Student: The target is a DNA packaging protein: MSVTTEDLKRALRISHNEDDAMLSAYLLTAKQFVISAVDQTLTDENFGDDPRFDFAVSLLAQHWYINRGVDGATYVPDSVVSMIQQLRGVDYATGK

The starting antibody Fv, numbered sequentially along its heavy (H:) and light (L:) chains, is: VH: QITLKESGPTLVKPTQTLTLTCTVSGFSLTDRRVHWIRQPPGKALEWLGVIYTKGNVVYNAAFMSRLTITKDNSKNQVVLTMNNMDPVDTATYYCARTAEDGVELAYWGQGTLVTVSS VL: DIQMTQSPSSLSASVGDRVTITCKASQDILIFVAWYQQKPGKAPKLLIYDGSNRFTGVPDRFSGSGYGTDFTFTISSLQPEDIATYFCQQDAGGPYTFGQGTKLEIK

Predicted complex (target, then binder):
Amino acid sequence: MSVTTEDLKRALRISHNEDDAMLSAYLLTAKQFVISAVDQTLTDENFGDDPRFDFAVSLLAQHWYINRGVDGATYVPDSVVSMIQQLRGVDYATGK
Amino acid sequence: QITLKESGPTLVKPTQTLTLTCTVSGFSLTDRRVHWIRQPPGKALEWLGVIYTKGNVVYNAAFMSRLTITKDNSKNQVVLTMNNMDPVDTATYYCARTAEDGVELAYWGQGTLVTVSS
Amino acid sequence: DIQMTQSPSSLSASVGDRVTITCKASQDILIFVAWYQQKPGKAPKLLIYDGSNRFTGVPDRFSGSGYGTDFTFTISSLQPEDIATYFCQQDAGGPYTFGQGTKLEIK
């Protein structure tokens, strides 16, 4: 996986460094979430440079950051869910 | 047509080892993972583990110290072994397979009730 | 582990009624919930997956909705053959975990 905190800041149009630790935590948490939702036996290495994985992780981290103080659920973009569903269909090292 | 069928003893004494066999047809164990799930009478289902196409296994941590899942691809058999059975392990045991392009459990065996008592 | 808390534990309704069962997940699982029907002495039967998708052959009266932690399963017009226990299951992370079930009876 190649998504960085700087990639998130660029996507969120953040020009300061005050939330870097929070963004890193959301990125790590989003990565772990997507891996587990696809297949709990996998690691980042299994996905390699798959753009669907990077995209899902990035968008999920952005969503949680934007909505961190909001009461009530807001939906993640449909594309995150679609990427997880598509990744579930791929035969990585463990097969389907 | 996809089928799974559990077989093995229906009565086991405390401390004994349970061995159950899931025999599958309509698909190959080289193509699909197989899950084991159990249901104590009147209680919620409990996921036990999954064996992947390449033979690696993920166990539910609550059972992993006494649980072994293996398979024989040429025989279309997945085998569950659970050591040190206790009366609380009395349950209907199921094997199940995921849907073609997902992780939901779409195909189930009919289940086999295993009673653990003196 | 992600807990799935289901309510109610039992429900009595008449033929033709709308029936609603809920599940709450202990953490955000997006849409990744499945719903099963289980009749006495039978294996569970998959009805709904990924929150709202009906499995092949499942009648239109069965539906699911929800997002995040709160999920709903609905039978729009209860039929006599729908007497069963219904339960939810998450496949978003860790071991698959199941709700304790809702026993549905017909008056």

Tutor: Every structure and outcome here comes from computational prediction, not from an assay.

Student: Assume H:R33K and H:Y52F are introduced. Is binding predicted to drop?

Tutor: Yes, it's predicted to drop sharply. H:Arg33 forms a salt bridge with target Asp39, while H:Tyr52 hydrogen-bonds to that aspartate and packs against it and target Thr41 and Thr94. Lysine keeps the charge but changes its geometry, and phenylalanine lacks the hydroxyl. Either could disturb recognition of Asp39, though the variant has no reliable pose to inspect.

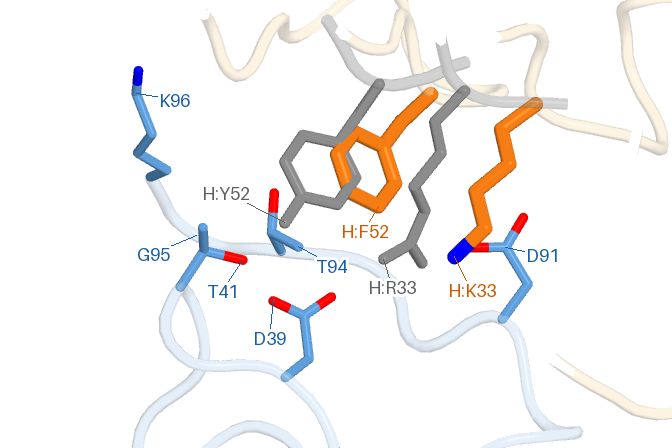
H:R33K and H:Y52F, with old side chains gray and new ones orange, appear beside blue target residues including Asp39, Thr41 and Thr94. Only one of the repeated predictions is pictured each time, with dashes for its possible hydrogen bonds; the description keeps to bonds found in a majority of the models.

Student: What is the impact of L:D91Y on binding strength?

Tutor: Predicted strength falls far below the start's. L:Asp91 holds target Arg88 through a salt bridge and a backbone hydrogen bond. The variant can't be placed with confidence, plausibly because tyrosine removes the complementary negative charge.

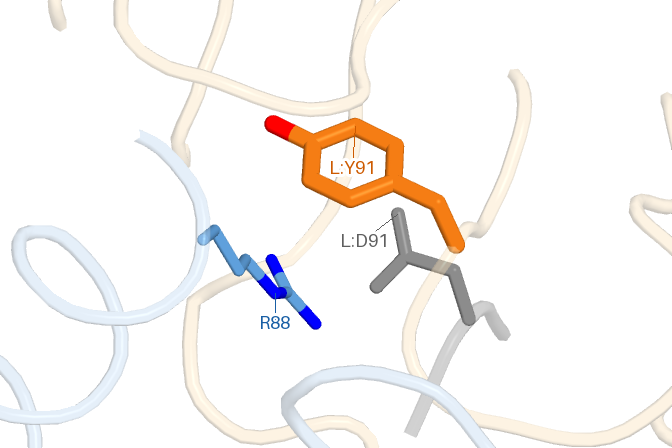
L:D91Y is shown with target Arg88.

Student: I'm curious whether H:T53I with L:L30E holds the target more firmly than the start does.

Tutor: No, far less firmly in the prediction, and the pose is uncertain. H:Thr53 has no consistent target contact here, whereas L:Leu30 rests against target Phe33 and Val76. Burying a charge on that hydrophobic patch is the likelier problem, but this trial doesn't separate the mutations.

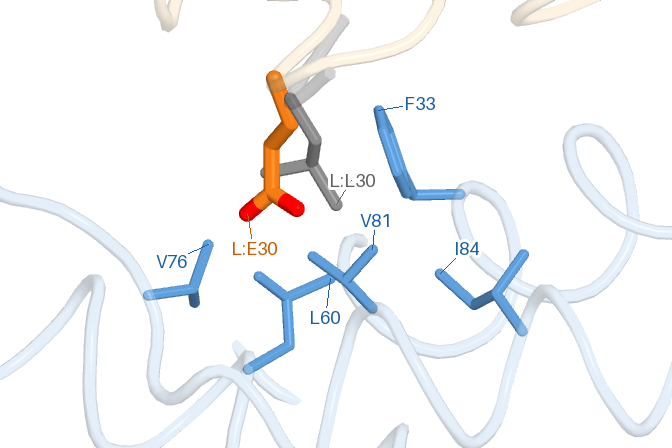
L:L30E is laid onto the earlier design's pose, near target Phe33, Val76 and Val81.

Student: Suppose we introduce H:D101Q. Is binding predicted to drop?

Tutor: No, it's predicted to rise, making this the current lead. In CDR-H3, H:Asp101 only grazes target Gln85, and the neutral glutamine grazes Gln85 and Gln86. The pose shifts, costing L:Asp50 its salt bridge to target Arg88, along with the packing of H:Tyr52 on target Thr41 and L:Tyr67 on target Val76. These contacts don't explain the gain.

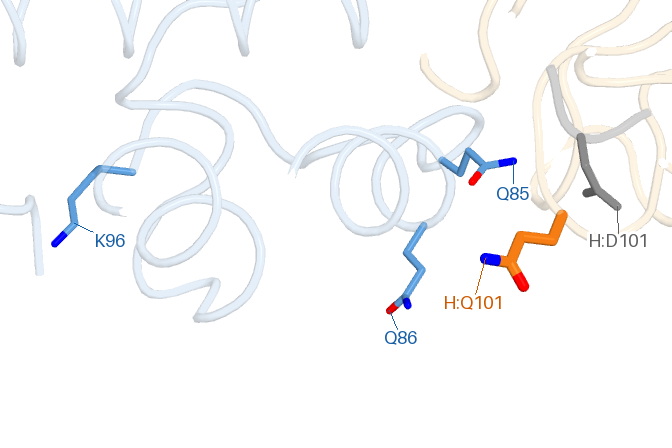
H:D101Q is shown with target Gln85, Gln86 and Lys96.

Student: Identify the impact of adding L:L30E and L:A92Q.

Tutor: Computed binding strength decreases greatly, with no dependable pose. Glutamate again replaces the leucine lying against target Phe33 and Val76. L:Ala92 only brushes target Ser36 and Arg88, and glutamine may fit poorly there. Both trials containing L:L30E suggest that the patch disfavors a negative charge, although neither isolates it.

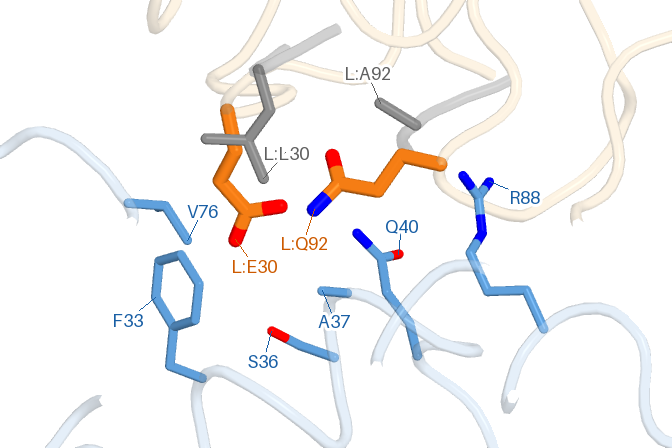
L:L30E and L:A92Q appear with target Phe33, Ser36, Val76 and Arg88.

Student: Does L:D91T leave the target bound more firmly than the current lead does?

Tutor: No, it's modelled as much less firmly bound, and its placement is unresolved. Threonine is close to aspartate in size but cannot form the salt bridge to target Arg88. That points to lost charge, beyond any crowding by the earlier tyrosine.

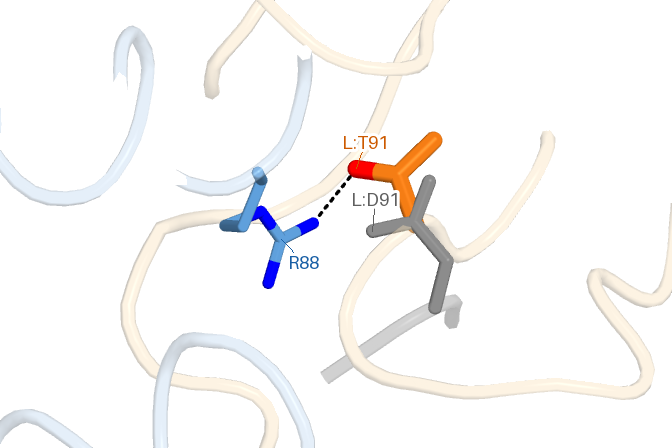
L:D91T is drawn beside target Arg88.

Student: Assume L:I31E and L:F32Y go in together. Is binding expected to fall?

Tutor: Yes, it's expected to fall steeply. In CDR-L1, L:Ile31 packs against target Val81 and Gln85, and L:Phe32 against target Ile84, Gln85 and Arg88. An added charge or hydroxyl could be costly to bury on this partly hydrophobic, mostly helical surface, but there is no trustworthy new pose to check.

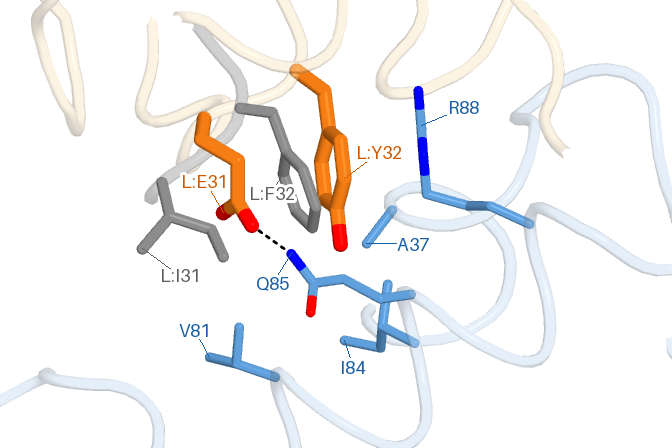
L:I31E and L:F32Y appear with target Val81, Ile84, Gln85 and Arg88.

Student: How do L:I31L and L:G94T affect binding strength?

Tutor: Predicted strength decreases greatly. L:Leu31 still meets target Val81 but loses isoleucine's packing on Gln85. In CDR-L3, L:Thr94 makes a backbone hydrogen bond to target Gln40, which glycine only skimmed, and H:Arg33 gains packing on target Asp91. Isoleucine's branching may suit the helix better, but these modest changes don't readily explain so large a loss.

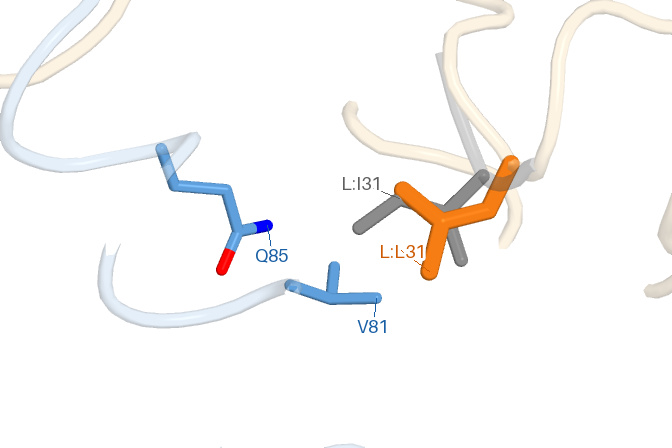
L:I31L is shown with target Val81 and Gln85.

Student: I wonder whether L:D91A gives a firmer hold than the current lead.

Tutor: No, the predicted hold is far weaker, with no convincing pose. Alanine is too small to crowd anything, yet it too gives up the salt bridge to target Arg88. Large, medium and small neutral replacements all fare badly, which suggests the carboxylate itself matters.

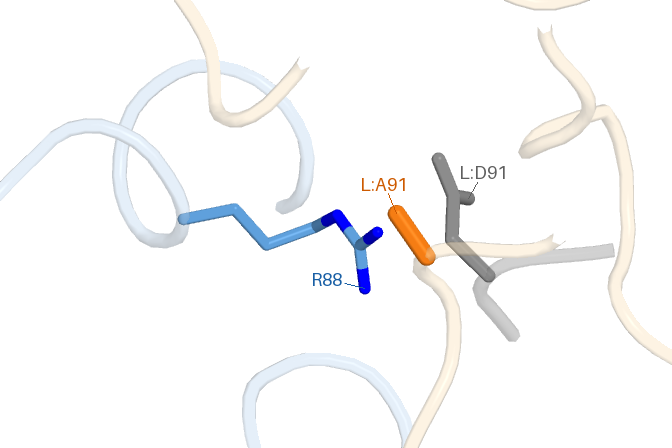
L:D91A appears next to target Arg88.

Student: If H:G102S is introduced, is binding predicted to drop?

Tutor: Yes, a large drop is predicted. H:Gly102 in CDR-H3 makes only glancing contact with target Arg88 and Gly89, and the serine variant can't be positioned reliably, so contacts offer little explanation. The loop may need glycine's backbone freedom, or lack room for a side chain.

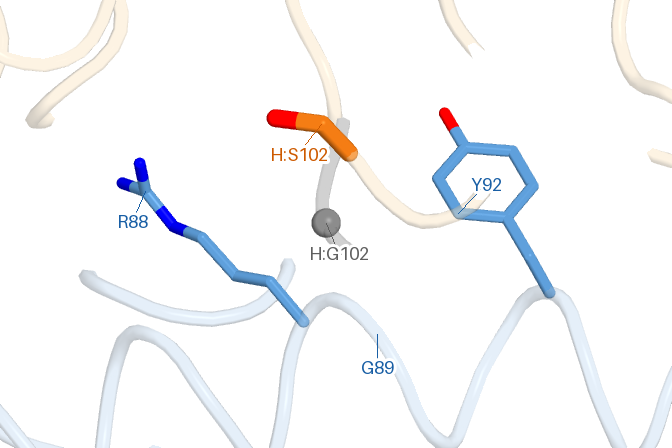
H:G102S is shown with target Arg88, Gly89 and Tyr92.

Student: Identify the effect of L:L30F with L:I31W.

Tutor: Modelled binding weakens severely, leaving the pose in doubt. L:Leu30 fits against target Phe33 and Val76, and L:Ile31 against target Val81 and Gln85. Both replacements are hydrophobic, but one or both aromatic side chains may be too bulky for this surface.

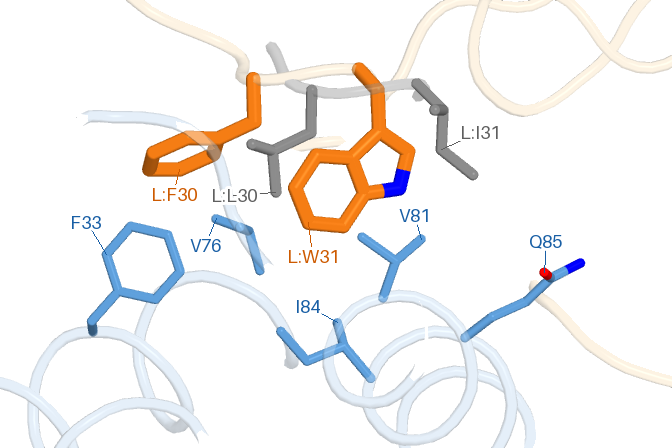
L:L30F and L:I31W appear with target Phe33, Val76, Val81 and Gln85.

Student: Do H:N56Y and L:L30I leave the target more firmly bound?

Tutor: Yes, more firmly by prediction, and both join the current lead. H:Asn56 in CDR-H2 had no lasting contact, whereas the larger tyrosine reaches target Thr41 and Lys96. L:Ile30 preserves the packing on target Phe33 and Val76. H:Gln101 also gains hydrogen bonds to the target backbone at Gln85, Gln86 and Arg88. The added contacts plausibly help, though neither mutation can take sole credit.

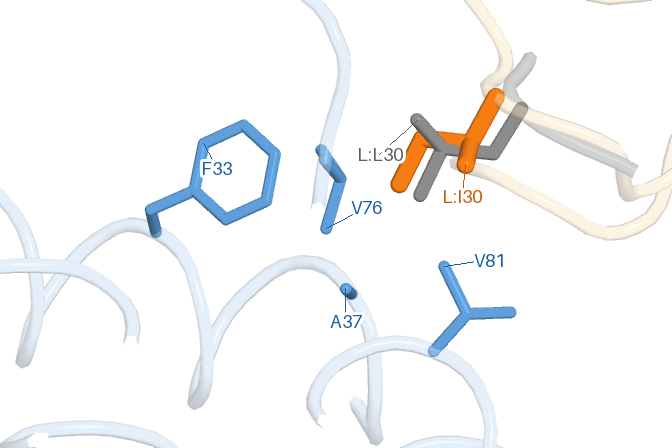
L:L30I is drawn with target Phe33, Ala37, Val76 and Val81.

Student: Assume H:T53I and L:G94F are added. Is binding predicted to drop?

Tutor: No, it's predicted to rise, so both are carried forward. In the current lead, H:Thr53 hydrogen-bonds to target Asp91 and packs against it; isoleucine keeps only the packing. L:Phe94 retains glycine's backbone hydrogen bond to target Gln40. H:Lys54 gains a hydrogen bond to the backbone of target Ala93, while H:Gln101 loses its bond to target Gln86. This exchange doesn't clearly explain the gain, but the result casts more suspicion on L:L30E in its earlier pairing with H:T53I.

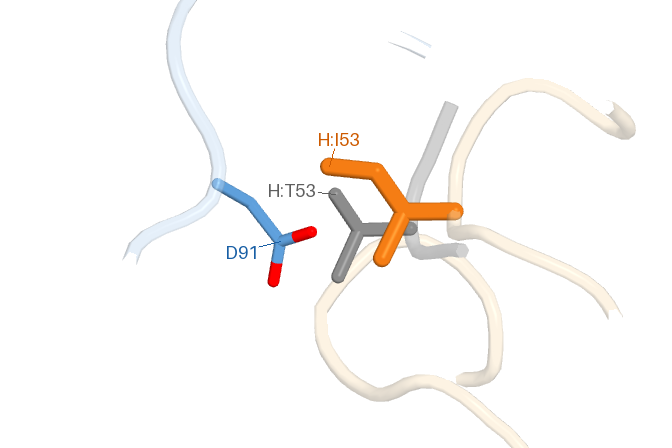
H:T53I is shown beside target Asp91.

Student: What impact do H:V103G and L:F94Y have?

Tutor: Computed binding strength decreases sharply. H:Val103 packs against target Arg88, which glycine scarcely reaches. L:Tyr94 keeps the backbone hydrogen bond and adds packing on target Gln40 and Thr41, and some packing appears elsewhere. However, H:Arg33 loses its salt bridge to target Asp91, its packing on Gly89 and its hydrogen bond to the Val90 backbone. The losses around these arginines may outweigh the gains.

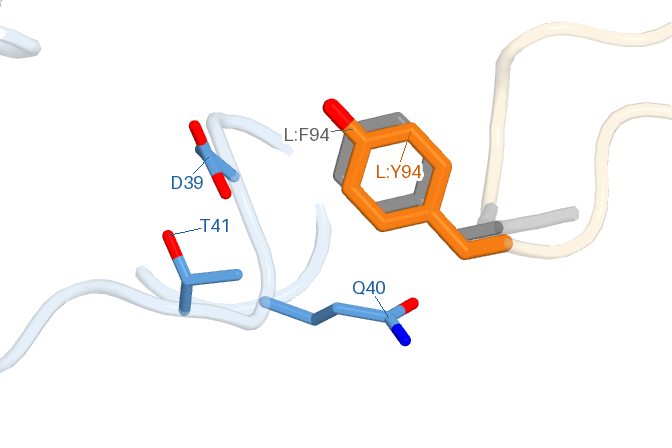
L:F94Y appears with target Asp39, Gln40 and Thr41.

Student: I'm curious whether H:D31S with L:G93A binds more firmly than the current lead.

Tutor: No, it's predicted to bind about as firmly, so neither is kept. Before and after, H:31 only brushes target Asp91, and L:93 only brushes target Gln40. There seems to be little for these small side chains to gain or lose.

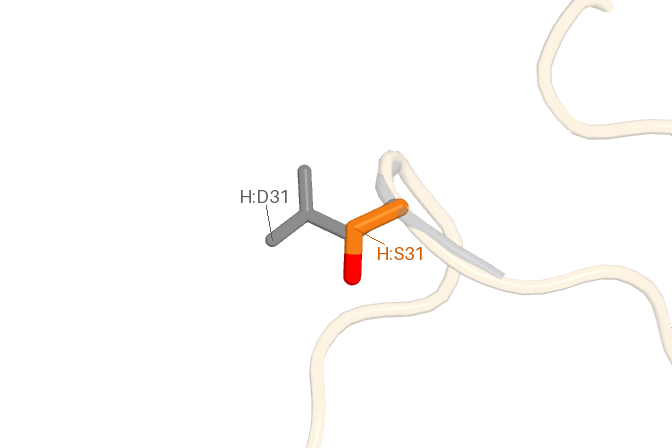
H:D31S is shown with no target residue close enough to draw.

Student: Suppose H:R33T is introduced. Is binding expected to drop?

Tutor: Yes, it's expected to drop a long way. H:Arg33 in CDR-H1 forms salt bridges with target Asp39 and Asp91, lies against Gly89 and hydrogen-bonds to the Val90 backbone. Threonine makes no stable contact, and H:Lys54 loses its bond to target Ala93. A short, neutral side chain presumably cannot span this acidic site.

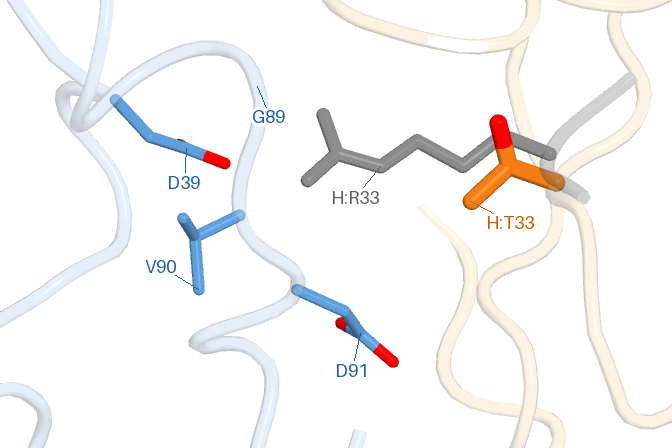
H:R33T is drawn with target Asp39, Gly89, Val90 and Asp91.

Student: Which design ranks best overall?

Tutor: The one carrying H:T53I, H:N56Y, H:D101Q, L:L30I and L:G94F. It is predicted to bind far better than the start, with a confidently modelled interface. Its sequence is: VH: QITLKESGPTLVKPTQTLTLTCTVSGFSLTDRRVHWIRQPPGKALEWLGVIYIKGYVVYNAAFMSRLTITKDNSKNQVVLTMNNMDPVDTATYYCARTAEQGVELAYWGQGTLVTVSS VL: DIQMTQSPSSLSASVGDRVTITCKASQDIIIFVAWYQQKPGKAPKLLIYDGSNRFTGVPDRFSGSGYGTDFTFTISSLQPEDIATYFCQQDAGFPYTFGQGTKLEIK

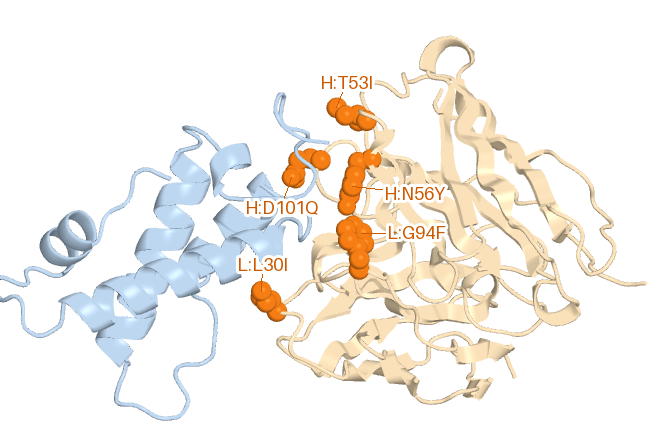
The whole final complex shows the target in pale blue and the binder in pale orange, with side chains that differ from the start as orange spheres.

Student: What does this target want from a binder?

Tutor: The predictions favor complementary charges: arginine at H:33 for target Asp39 and Asp91, and aspartate at L:91 for target Arg88. Around them, H:Tyr52 offers a hydrogen bond to target Asp39, while H:Val103 and L:Phe32 give target Arg88 hydrophobic packing.

They also favor branched aliphatic side chains in CDR-L1, with isoleucine or leucine at L:30 on target Phe33 and Val76, and isoleucine at L:31 on target Val81 and Gln85. CDR-H3 does best with glutamine at H:101, the only gain traced to a single mutation, and glycine at H:102. H:Ile53, H:Tyr56 and L:Phe94 belong to favorable pairs, so their individual worth is uncertain.

The predictions argue most directly against neutral residues at L:91, threonine at H:33 and serine at H:102. Paired trials also caution against negative charge or large aromatics at L:30 and L:31, and against assuming that a conservative swap is harmless at the core of the interface.